Student: The target is a DUF7674 domain-containing protein from Desulfosporosinus acidiphilus: MNSFVVNLLKSHGNEELKNRIFSFYEGMATSDDDDIRNVLQVTLLEYLGDDKEILNTAYRYMGIYTKRQSDEIERFLGRK

The starting binder is a nanobody, numbered sequentially along its chain: QVQLVESGGGLVQAGGTLKLSCAASGSSKGIIARAWYRQAPGKQRELVASIFLAGRTDYADSVKGRFTISKDNAENTLYLRMNSLKPEDTAVYYCKALKRVRHYLEFYWGQGTQVTVSS

The predicted pose of the binder on its target:
Amino acid sequence: MNSFVVNLLKSHGNEELKNRIFSFYEGMATSDDDDIRNVLQVTLLEYLGDDKEILNTAYRYMGIYTKRQSDEIERFLGRK
Amino acid sequence: QVQLVESGGGLVQAGGTLKLSCAASGSSKGIIARAWYRQAPGKQRELVASIFLAGRTDYADSVKGRFTISKDNAENTLYLRMNSLKPEDTAVYYCKALKRVRHYLEFYWGQGTQVTVSS
Repeated sequence: MNSFVVNLLKSHGNEELKNRIFSFYEGMATSDDDDIRNVLQVTLLEYLGDDKEILNTAYRYMGIYTKRQSDEIERFLGRK
Repeated sequence: QVQLVESGGGLVQAGGTLKLSCAASGSSKGIIARAWYRQAPGKQRELVASIFLAGRTDYADSVKGRFTISKDNAENTLYLRMNSLKPEDTAVYYCKALKRVRHYLEFYWGQGTQVTVSS
């Protein structure tokens, strides 16, 4: 999952697939289910922030809640 | 809502070992990550080590191979085992927690514990 999304973000095109993936992330970010939010926050967003250029690209597709949670993780880790 | 209390700091000679503890109390449900930061005199706080709920750890380059972050599931306690201590490790060490509150993530800081490494 994580390497697939990173490779997709490196590629040109595939805009509809990128939008679908990050729409799914936004659904996770707003979920009332702790397990779903844990998957997003603890695995997907933490990993996505390993590379600043990839994260910057991802920001173009993130919904508002995904973006807020990514920002807080980056601040927690001292990357911002 | 979360209170973090560090302990285990002190004076130690270079080459020595210390183990820091950070006990979490209050509403600790929802903590998804914990970290150790440090602040040396005249410097900004810097990340030393972090551990996420799923177990992924990361370390500052300056402490890799010498420091180990860990947690105790039963006691809500975070640890930092510091081996091969150097005078450059002298700092106030802070515990930090990242907690999920609905759709938000919040930070909590401890008050800090002094570590002094003499040459």

Where do they meet?

Tutor: On a mostly helical surface. The target offers hydrophobic V42, I73, F76 and L77, acidic D32, D34, E46, D50 and E72, and basic R37, R75 and R79. The structures and outcomes here are all computed predictions, not measurements.

Student: What does the replacement K96F do in the binder's CDR3?

Tutor: The design ranks far worse. K96 lies against target F76 and hydrogen-bonds to the backbone of R75. Phenylalanine cannot donate that bond, which may be why no reliable pose emerges.

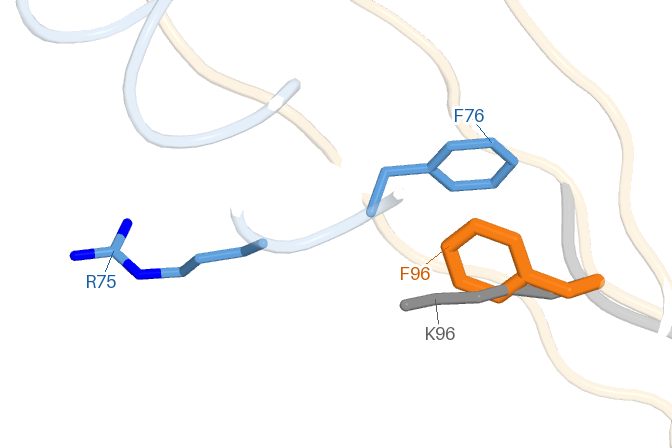
K96F laid onto the earlier pose near target R75 and F76, with the old side chain gray, the new one orange and target residues blue. Throughout, dashed lines are the polar contacts of just the one model drawn; the text counts only contacts that most of the models share.

Student: And L98E, L105F and F107G, all in CDR3?

Tutor: Far worse in rank. The original residues cover target E72, I73, R75 and F76. Adding charge, enlarging one side chain and deleting another plausibly disrupts that cover, but the pose is too uncertain to tell.

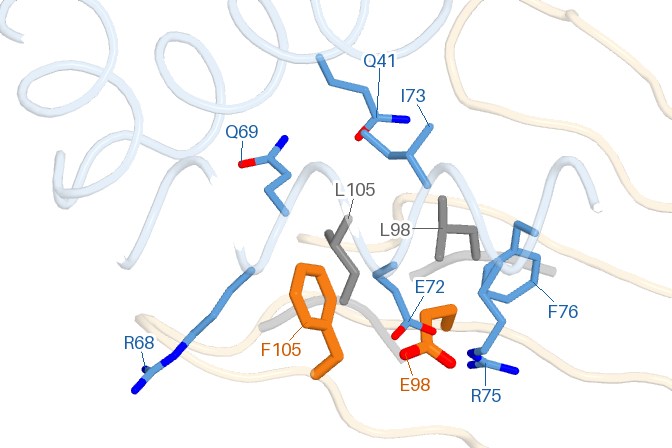
L105F and L98E near target E72, I73 and F76.

Student: What about A54S in CDR2, with R100Q and F107N in CDR3?

Tutor: This ranks better and becomes the best design so far. Where alanine only grazed the target, S54 meets V42 and hydrogen-bonds to E46. Q100 gives up a salt bridge to target D34, but hydrogen-bonds to R37 instead of setting a positive charge beside it. N107 trades aromatic packing for a hydrogen bond to target E72. Any of the three could be responsible.

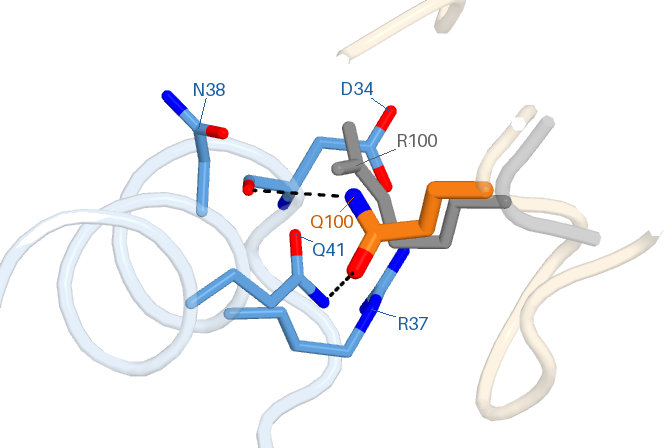
R100Q near target D34, R37, N38 and Q41.

Student: Building on that, L53N in CDR2?

Tutor: It is expected to be a stronger binder, so N53 is kept. Leucine only brushed target N38, and asparagine makes no lasting contact. A polar residue may suit this position, or the benefit may be indirect, since binder L98 and N107 gain contacts with target E72.

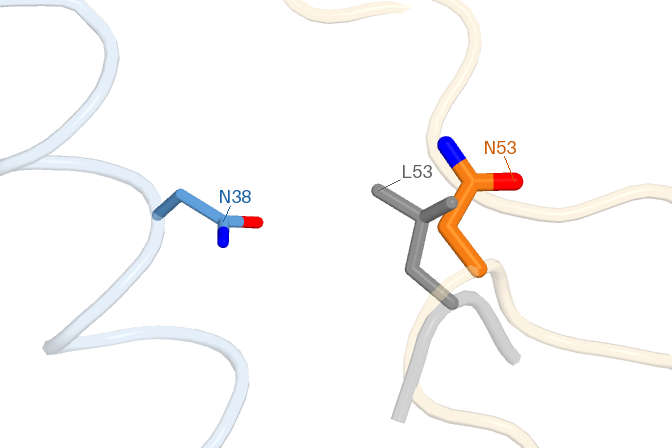
L53N near target N38.

Student: How about R34Y in CDR1, with L105I and N107A?

Tutor: That design ranks far worse, with no dependable pose. Binder R34 hardly reached the target, but L105 rested on Q69, E72 and I73, and N107 bonded to E72. Isoleucine branches differently and alanine lacks the amide, so either might matter.

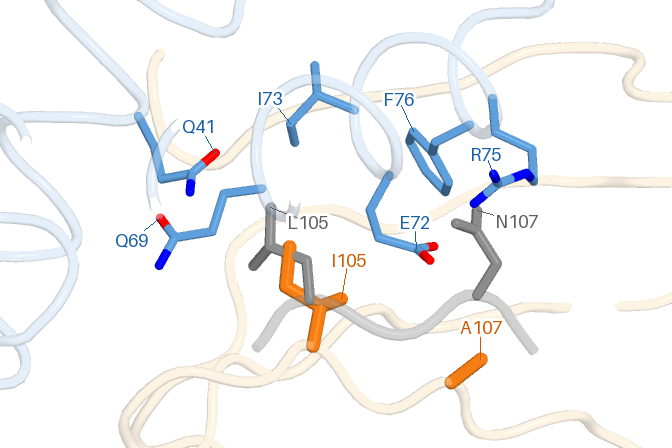
L105I and N107A near target Q69, E72, I73 and F76.

Student: And L105A alone?

Tutor: A weaker binder is expected. Alanine retains target E72 and adds a backbone hydrogen bond there, but loses Q69 and I73. Leucine's reach along this helix seems useful.

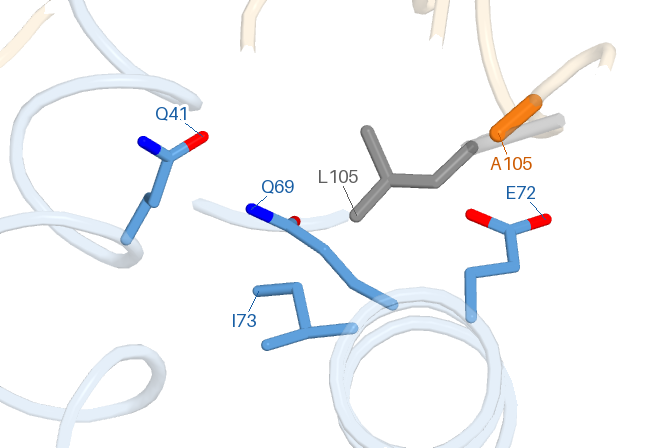
L105A near target Q69, E72 and I73.

Student: What of R34L, S54R and A97S, one in each CDR?

Tutor: They rank worse. Binder positions 34 and 97 skim target F76 both before and after. R54 still meets V42 but loses serine's hydrogen bond to E46, with no salt bridge in return, a possible cause.

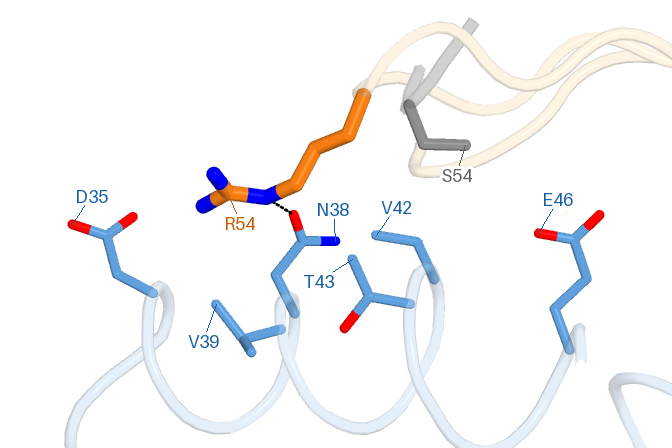
S54R near target V42 and E46.

Student: F52L in CDR2, with H103Y and N107S in CDR3?

Tutor: The result ranks far worse. Y103 keeps histidine's contacts and adds hydrogen bonds to target T30 and D32. However, the smaller L52 loses target F76 and S107 loses the bonds to E72, which may outweigh that gain.

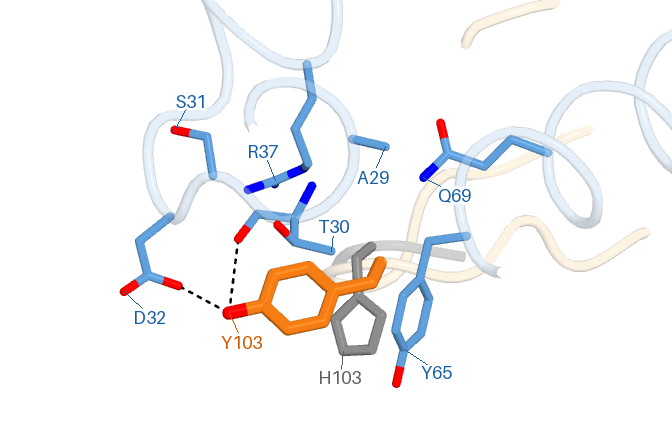
H103Y near target T30, D32, Y65 and Q69.

Student: What happens with I32Y in CDR1 and H103S?

Tutor: Expect a much weaker binder. Y32 keeps isoleucine's contact with target Q41 and adds a hydrogen bond to E46. S103 stays against target Y65 but no longer reaches T30, suggesting that a ring fills this spot better, though the two effects are not separated.

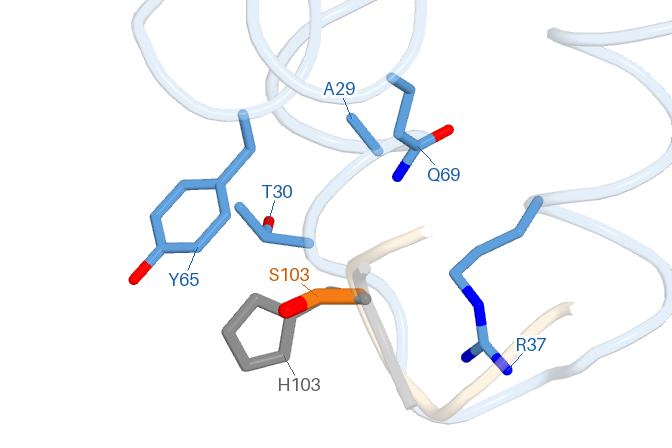
H103S near target T30, Y65 and Q69.

Student: And I32T, with K96A and Y104R in CDR3?

Tutor: This ranks far worse. T32 gains hydrogen bonds to target N38 and Q41, and R104 exchanges packing on Y65 for a salt bridge to E72. But A96 cannot bond to the backbone of target R75, the same ability phenylalanine lacked.

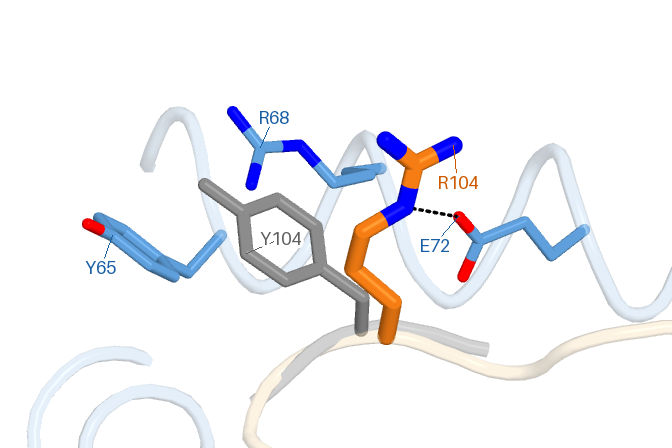
Y104R near target Y65, R68 and E72.

Student: How do A33I in CDR1, A97V and H103T fare?

Tutor: They rank far worse. I33 extends from target F76 to I73 and L77, while binder F52 loses F76, and Y37 and K96 each lose a bond to the target backbone. The extra bulk may crowd them out. V97 remains marginal, and T103 loses target T30 and Q69.

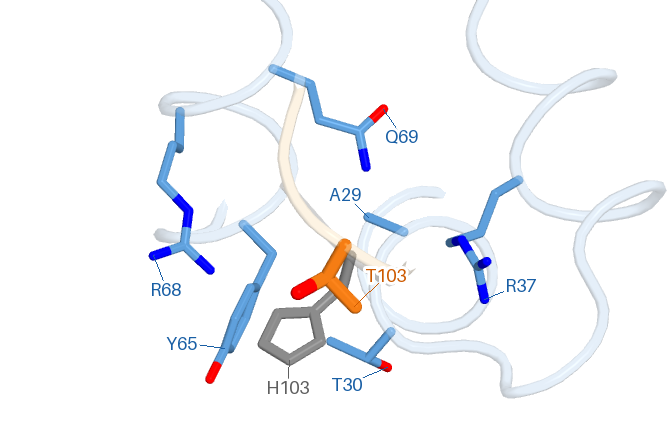
H103T near target T30, Y65 and Q69.

Student: D58E in CDR2, with L105M?

Tutor: A far weaker binder is expected. Aspartate only grazed target L77, whereas the longer glutamate approaches D50 and may be repelled. M105 touches the same residues as leucine, though a subtler misfit is possible, since binder F52 loses target F76.

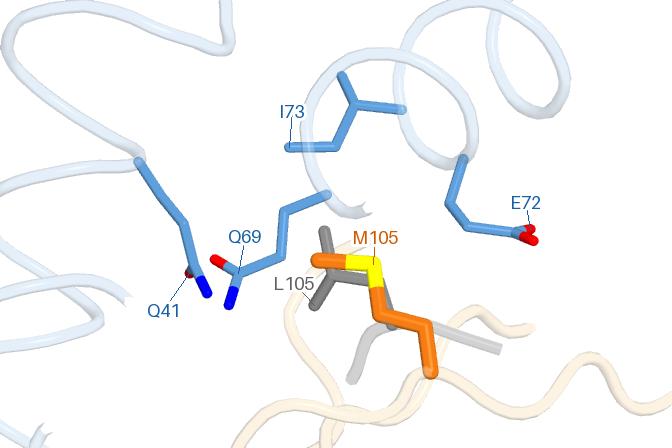
L105M near target Q69, E72 and I73.

Student: What about A33G with H103Y?

Tutor: This pair ranks better and is now the best design so far. Y103 preserves the contacts with target T30, Y65 and Q69 and adds a hydrogen bond to D32. G33 eases off target F76, perhaps making room, as framework Y37 gains a bond to the backbone of R75. Neither replacement is tested alone.

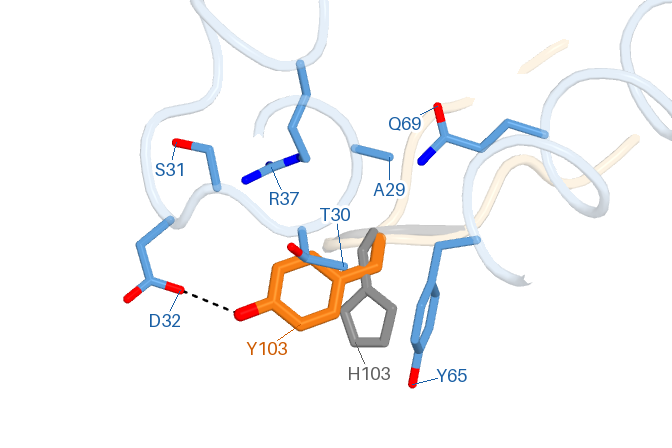
H103Y near target T30, D32, Y65 and Q69.

Student: From there, R34M, with T57I and D58K in CDR2?

Tutor: The rank is about the same, so they are not kept. M34 remains marginal and position 57 stays off the target. K58 forms salt bridges with target E46 and D50 but approaches positive R79, and binder S54 loses its bond to E46. These effects may cancel.

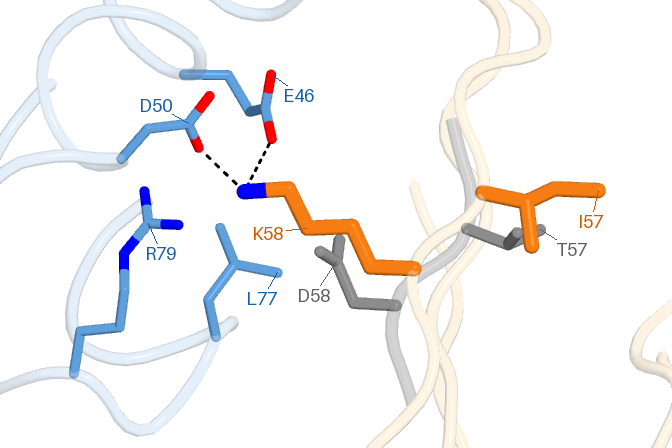
D58K and T57I near target E46, D50 and R79.

Student: S54Y, K96W and R102D?

Tutor: Together they rank far worse. Y54 lies against target N38 and V42 without bonding to E46. W96 keeps F76 but loses the R75 backbone bond. In CDR3, D102 forfeits arginine's salt bridge to target D32. Each removes a polar link that may matter.

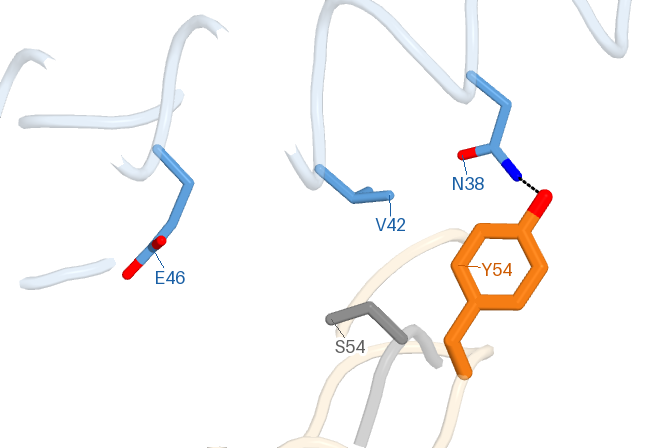
S54Y near target N38, V42 and E46.

Student: And F52Y, S54R and N107Y?

Tutor: This is expected to be a much weaker binder. Y52 gains packing and a bond to the backbone of target Q41, but R54 and Y107 lose the hydrogen bonds to E46 and E72. Binder Y37 also lets go of the backbone at target F76 and G78, so the larger side chains may shift the fit.

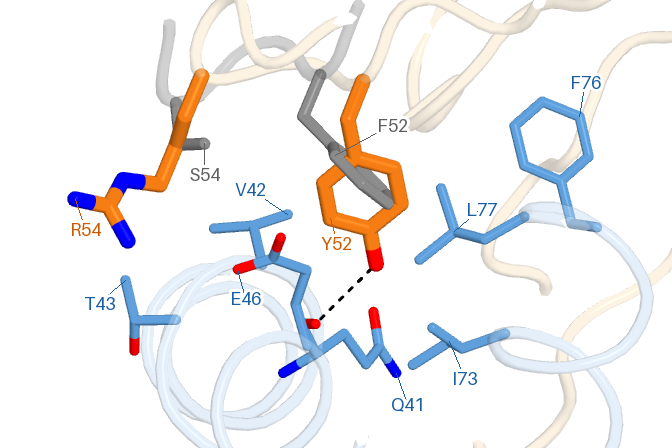
F52Y and S54R near target Q41, V42, E46 and F76.

Student: What about R56E in CDR2, with Y104T and N107A?

Tutor: The design ranks far worse. R56 touched target Y47, bonded to the backbone of E46 and paired with D50. Glutamate loses all this and puts negative charge beside E46, probably a poor match. T104 loses target Y65, and A107 loses contact altogether.

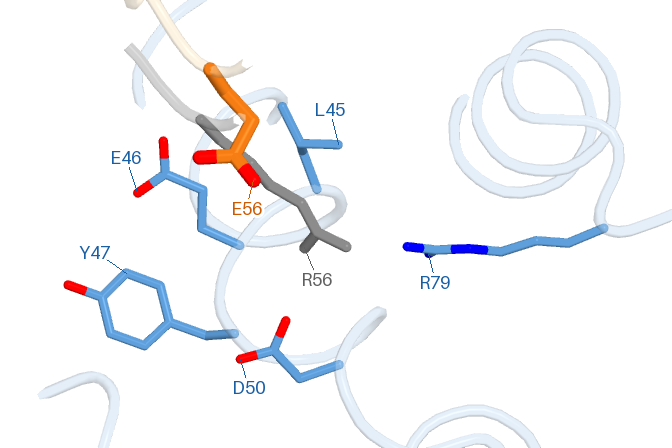
R56E near target E46, Y47 and D50.

Student: And D58K with R102G?

Tutor: It ranks worse. K58 again pairs with target D50 near R79. G102 keeps a backbone bond to target R37 but loses the salt bridge to D32. Since K58 also appears in a design with unchanged rank, losing R102 is the likelier cause, though unproven.

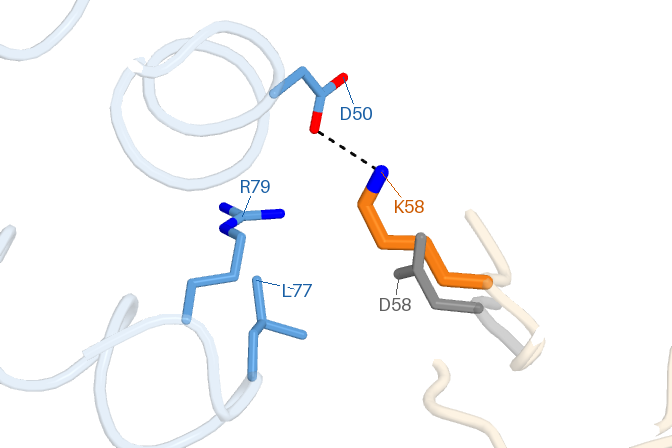
D58K near target D50, L77 and R79.

Student: Which design is best overall?

Tutor: The one carrying A33G, L53N, A54S, R100Q, H103Y and F107N. It ranks far better than the start, with a confidently predicted interface: QVQLVESGGGLVQAGGTLKLSCAASGSSKGIIGRAWYRQAPGKQRELVASIFNSGRTDYADSVKGRFTISKDNAENTLYLRMNSLKPEDTAVYYCKALKQVRYYLENYWGQGTQVTVSS

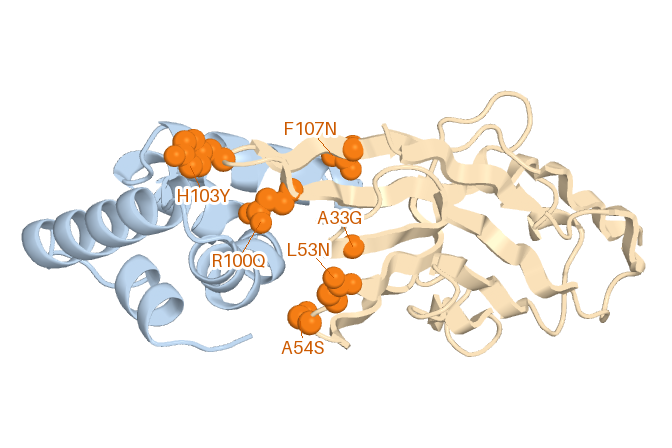
The final complex, with the target pale blue, the binder pale orange and side chains that differ from the start as orange spheres.

Student: So what does this target want from a binder?

Tutor: The predictions favor a close fit around target F76 and L77, supplied by binder A35, L47, S50, F52 and L98, with Y37 and K96 hydrogen-bonding to the nearby backbone. They favor leucine at binder 105 against target Q69, E72 and I73, and rings at 103 and 104 against Y65.

Around that center, they favor short polar side chains at binder 54 and 107 for target E46 and E72, neutral Q100 beside target R37, and arginines at 56 and 102 for target D50 and D32. A polar residue also does better than leucine at binder 53.

They argue against replacing K96, shrinking L105, adding bulk at 33 or 54, and bringing acidic side chains toward target E46 and D50. Most of these preferences are inferred from grouped replacements, and only K96F, L53N and L105A stand alone.